Mutating a minibinder against a Streptomyces histidine kinase

The target is a two-component histidine kinase from Streptomyces, or possibly one domain of it. Its site is a helical surface where leucines and alanines lie among positively charged arginines.

Target sequence: MDLALAGYLIRLDAEARGNAQRLLAQERAAHKAEAESAALTERGRIAREIHAVLAHSLSAQLVHLEAVRLLIQHSADLEADRDQLLERVTSCRGMAREGLEGTREALSALRGEMTRSRTS

The starting binder has 63 residues in two helices: MIEEIIEKLLKKYKKLEELQEKLPKSPSADELEKIHDEVIATIKELKALLKEFKEIIEEEEEE

Folding the sequences together gives this model.
């Protein structure tokens, strides 16, 4: 009787320790999987945001460039249209610079670096 | 992968910026047409890269 009880208690204690170790391992695995899932979700969000920004920027530049093309083709006097041409070209340069900076930020973010400083 | 396509976008955006900086302040019609054609071609290349980028994003979202 007493030996059977002692053996049972030793086995019960060993099962409790094994259960605790399995729970800790399960919690670590769940935490790691959650962190990995969050990183993949953020990568996809960043990629979609970058695509949308660049697509919008390129479409806007095409509108300005089409207006420039039409002015070149149909203008009787380019000197009279100079200010509009320069305005549209300047807008395209600004959009290209913003696209370049946005692309650089995207690459940094996807390489796992946080963009902490604002660029000027 | 995504990083590789973004590096290609970076190179083409740098080319686009450089082409647009070549425009003089008082361009002739010939200068406008030559640079404008190069800019349009570069934008078309960028749009093709954006299409590849979207396809890669969609592949990574398919489980």

Every structure and outcome here comes from computation, and none has been checked by experiment. All mutations are in the binder, and residues with three-letter names belong to the target unless marked as the binder's.

What happens if we change lysine 54 to tyrosine, on the second helix, where the lysine rests against His51? Prediction: affinity falls, and the mutant has no reliable bound position. Perhaps a rigid ring fits here less easily than a flexible chain.

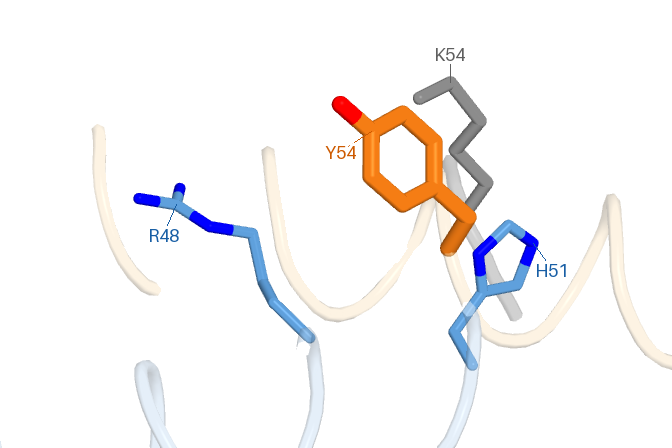
Lysine 54 to tyrosine, with the old side chain in gray, the new one in orange, and target Arg48 and His51 in blue. Throughout, dashed lines are the polar contacts of just the one model drawn; the description keeps to bonds found in a majority of the models.

Near that helix's end, glutamate 61 forms a salt bridge with Arg48. What about glutamate 61 to tryptophan? Prediction: affinity holds about steady, so the starting design stays. The tryptophan lies against Arg43 and Gly44 and hydrogen-bonds to the Leu40 backbone, which may offset the lost bridge.

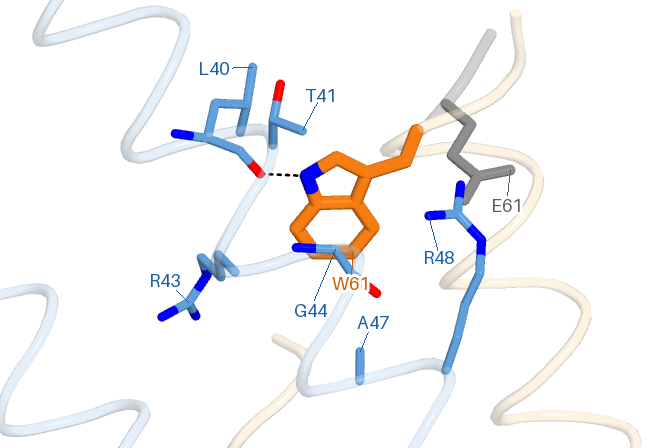
Glutamate 61 to tryptophan, with target Leu40, Arg43, Gly44 and Arg48.

Suppose we pair glutamate 61 to lysine, beside Arg48, with leucine 9 to alanine, where the first helix grazes Leu54 and Thr103? Prediction: affinity falls, with no dependable pose. Repulsion between lysine and Arg48 is plausible, but either mutation could be responsible.

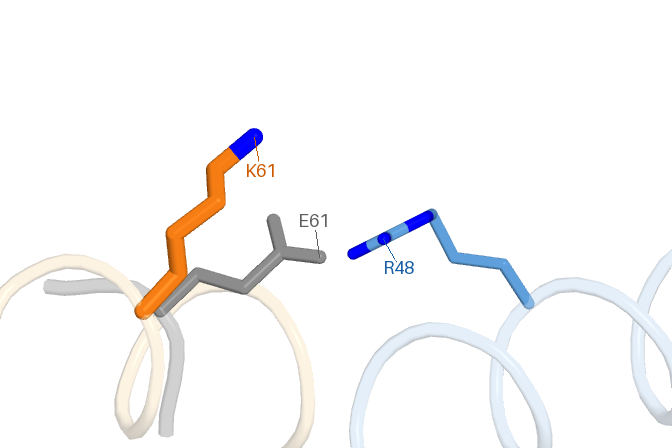
Glutamate 61 to lysine, with target Arg48.

On the first helix, glutamate 21 only brushes Arg93 and Arg97. What comes of glutamate 21 to tryptophan? Prediction: affinity is essentially unchanged, and the mutation is left behind. The ring settles on Arg93, apparently to little net effect.

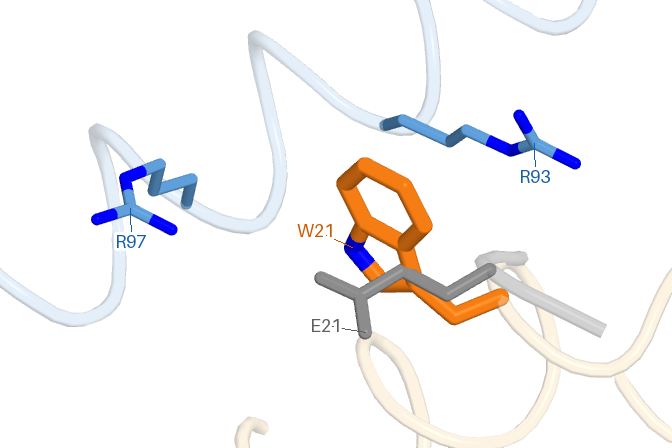
Glutamate 21 to tryptophan, with target Arg93 and Arg97.

Late in the second helix, glutamate 60 pairs its charge with Arg43. How does glutamate 60 to proline fare? Prediction: a fall in affinity. The binder cannot be placed with confidence, possibly because proline both removes the charge and disrupts helical hydrogen bonding.

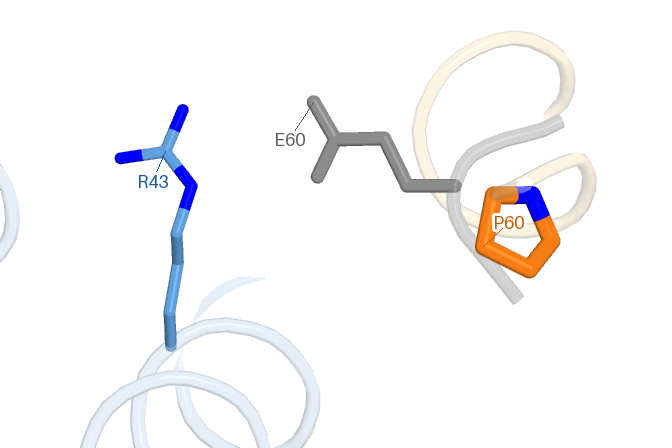
Glutamate 60 to proline, overlaid on the earlier design's pose, with target Arg43.

Glutamate 3, on the first helix, also bridges to Arg43 and touches Leu107. What if we combine glutamate 3 to isoleucine with glutamate 60 to aspartate? Prediction: affinity falls, and the docking is uncertain. Removing one acid and shortening the other may leave Arg43 poorly paired, though their effects cannot be separated.

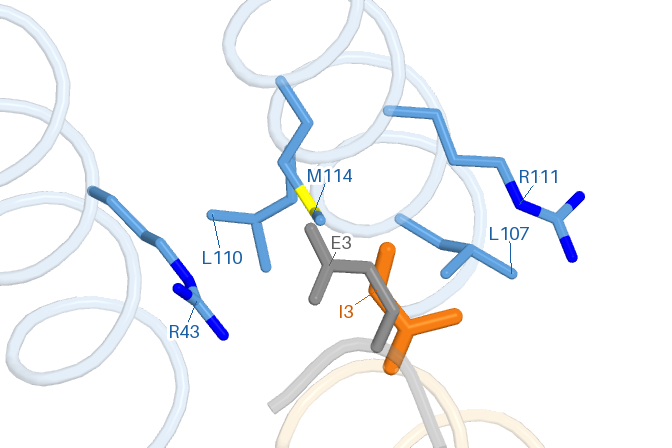
Glutamate 3 to isoleucine, with target Arg43, Leu107 and Arg111.

Leucine 50, on the second helix, nestles among His51, Leu54, Ala55 and Leu58. What does leucine 50 to phenylalanine do? Prediction: affinity falls. No convincing complex emerges, suggesting that this spot is too snug for the ring.

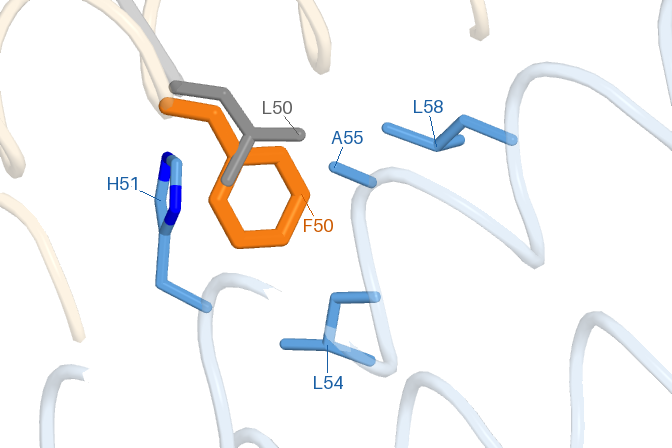
Leucine 50 to phenylalanine, with target His51, Leu54, Ala55 and Leu58.

And glutamate 3 to lysine alone, at the position that meets Arg43 and Leu107? Prediction: this mutant's affinity falls, and its placement is unresolved. Both replacements at position 3 remove a negative charge, so the bridge to Arg43 probably matters.

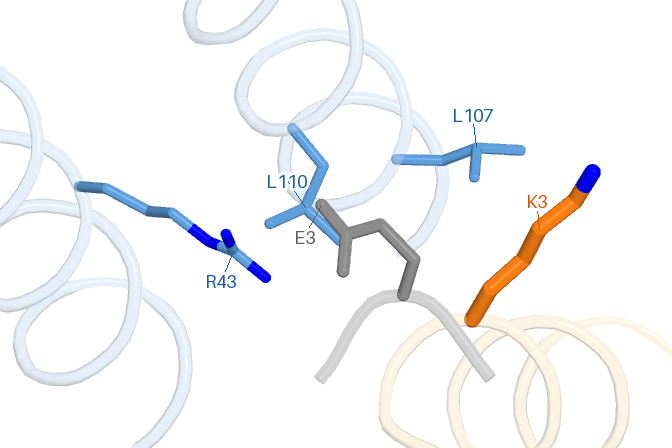
Glutamate 3 to lysine, with target Arg43, Leu107 and Leu110.

Isoleucine 57, on the second helix, sits against Ala47 and Arg48. What would you expect from isoleucine 57 to tryptophan? Prediction: affinity falls, leaving no trustworthy pose. A small alanine lets helices approach closely, and tryptophan may wedge them apart.

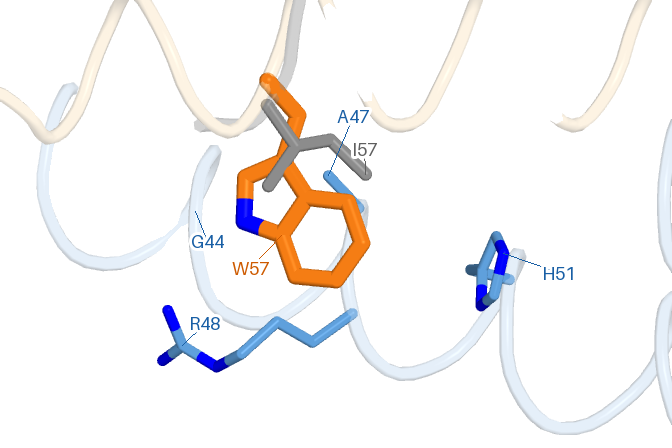
Isoleucine 57 to tryptophan, with target Gly44, Ala47, Arg48 and His51.

On the first helix, glutamate 7 touches Leu107 and bridges to Arg111. How about glutamate 7 to aspartate, together with glutamate 60 to leucine beside Arg43? Prediction: affinity falls for the pair, and no clear binding arrangement appears. Aspartate has less reach and leucine has no charge, so either salt bridge could suffer.

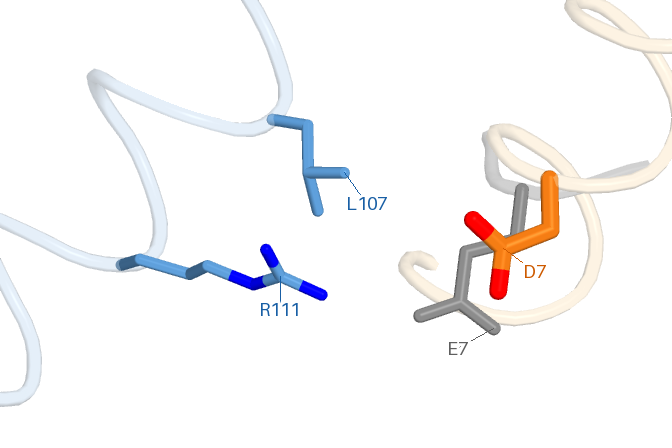
Glutamate 7 to aspartate, with target Leu107 and Arg111.

Early in the second helix, histidine 36 contacts Leu65, Val68 and Arg69 and hydrogen-bonds to the Leu65 backbone. What follows from histidine 36 to phenylalanine? Prediction: affinity rises, making this the best design so far. The new ring meets Val68, Ile72 and Val89, and this greasy patch seems to value a nonpolar partner above the hydrogen bond.

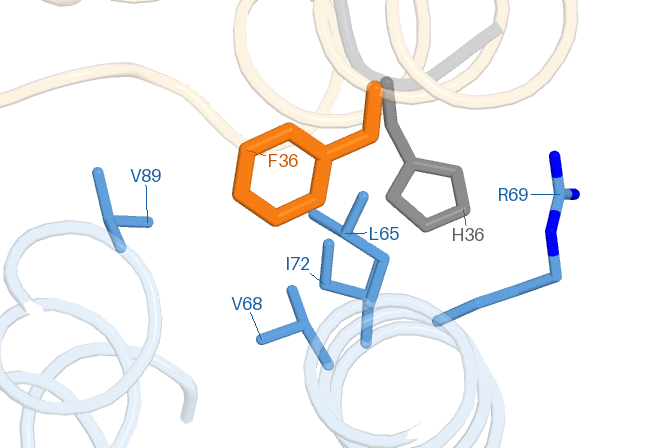
Histidine 36 to phenylalanine, with target Leu65, Val68, Ile72 and Val89.

With that mutation kept, what about isoleucine 6 to leucine, where the first helix leans on Leu107? Prediction: affinity rises sharply, and this mutation is carried forward too. The leucine reaches Thr103 and Ala106 as well as Leu107. The two side chains are equal in size, so the gain may come from where they branch, or from leucine's greater ease in a helix.

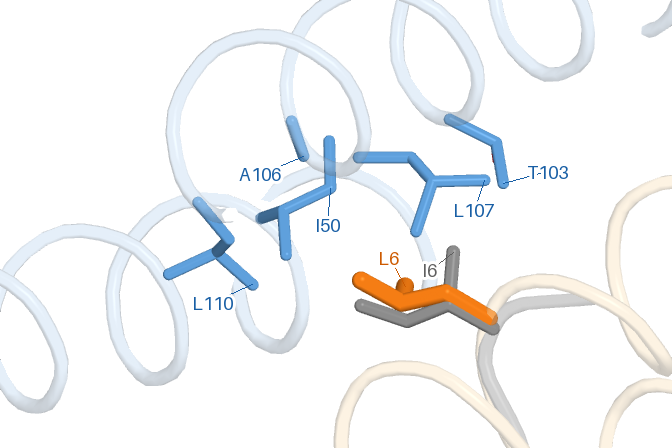
Isoleucine 6 to leucine, with target Thr103, Ala106 and Leu107.

On the second helix, leucine 32 touches Ile72, while lysine 44 has no lasting target contact. What if we make both leucine 32 to phenylalanine and lysine 44 to tyrosine? Prediction: a rise in affinity, so both join the best design so far. The phenylalanine stays on Ile72, the tyrosine finds Leu62, and the binder's Gln20 gains hydrogen bonds to Gln61 and the Arg93 backbone. Covering more nonpolar surface may help, but neither mutation can be credited alone.

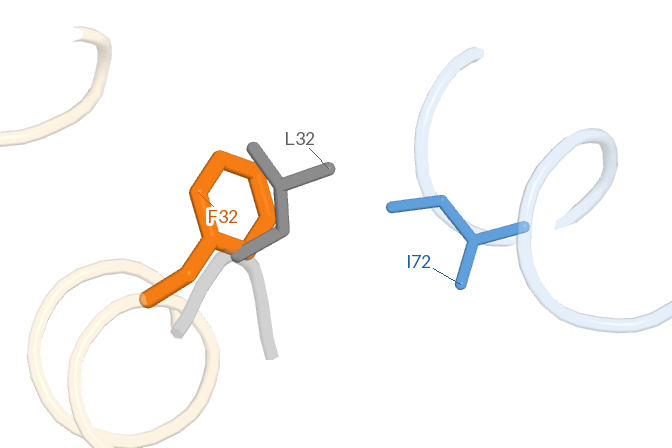
Leucine 32 to phenylalanine, with target Ile72.

In this design, isoleucine 43 lies against Leu58 and Leu62, midway along the second helix. What does isoleucine 43 to alanine bring? Prediction: affinity stays about level, and isoleucine is retained. Alanine still touches Leu62, and contacts gained elsewhere with Thr103 and Ile72 may compensate for losing Leu58.

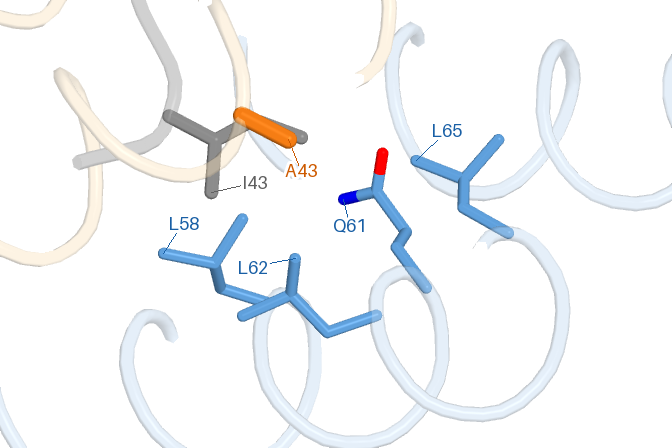
Isoleucine 43 to alanine, with target Leu58, Gln61, Leu62 and Leu65.

The binder's Phe36 now rests on Leu65, Val68 and Arg69. How does phenylalanine 36 to isoleucine compare? Prediction: much the same affinity, so phenylalanine stays. Isoleucine keeps only Val68, while the binder's Val39 reaches Leu65 and its Asp37 bridges to Arg69. Nonpolar character may therefore matter more here than an aromatic ring.

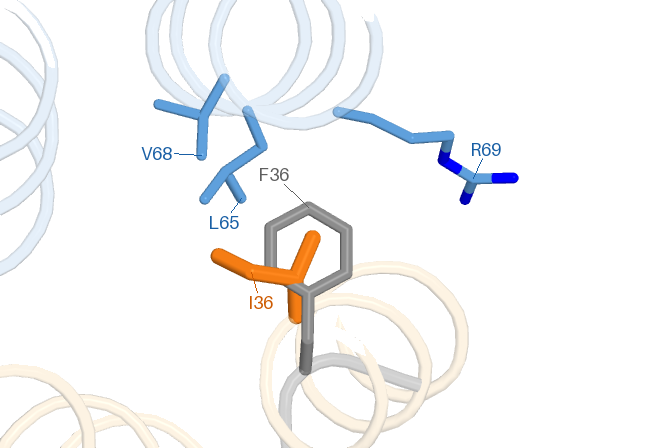
Phenylalanine 36 to isoleucine, with target Leu65, Val68 and Arg69.

At the start of the first helix, isoleucine 2 contacts Arg43. What happens with isoleucine 2 to tryptophan? Prediction: affinity falls, and the mutation is dropped. Tryptophan adds Leu110 and Met114, but the binder's Glu3 switches its salt bridge from Arg43 to Arg111, and its Glu7 leaves Leu107. That rearrangement may cost more than the ring gains.

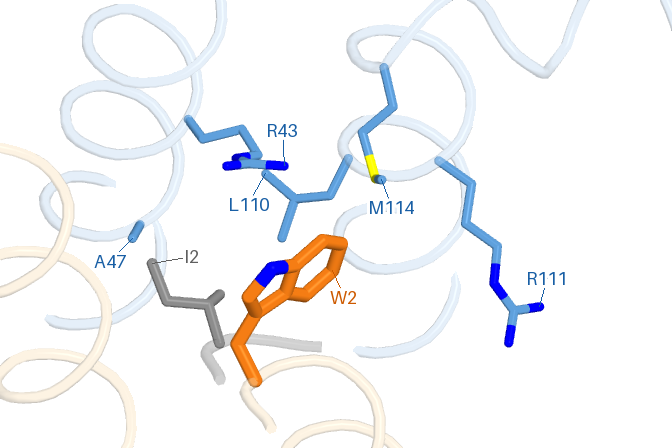
Isoleucine 2 to tryptophan, with target Arg43, Leu110, Arg111 and Met114.

The best design overall combines isoleucine 6 to leucine, leucine 32 to phenylalanine, histidine 36 to phenylalanine and lysine 44 to tyrosine. Its predicted affinity is far above that of the start, and its interface is modelled with confidence.

Final sequence: MIEEILEKLLKKYKKLEELQEKLPKSPSADEFEKIFDEVIATIYELKALLKEFKEIIEEEEEE

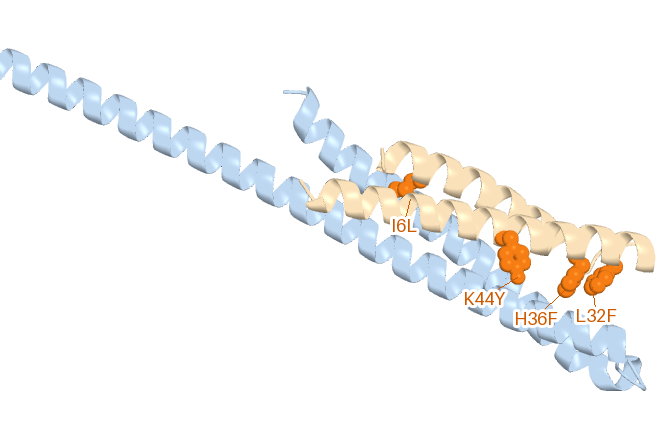
The whole final complex, with the target pale blue, the binder pale orange and the side chains that differ from the start as orange spheres.

So what does this target want from a binder? The predictions favor well-fitted nonpolar side chains on both helices: above all leucine at binder position 6 against Leu107, and phenylalanine or isoleucine at 36 near Val68. Aromatic residues at 32 and 44 are favored as a pair, while 43 tolerates alanine. The binder's Leu10, Tyr13 and Phe53 also line the interface, though no mutant tests them.

Around this core, the predictions favor keeping the binder's Glu3 and Glu60 opposite Arg43 and, less certainly, its Glu7 opposite Arg111. They argue against a positive charge at 3, proline at 60, and bulky rings in place of the binder's Ile2, Leu50, Lys54 or Ile57.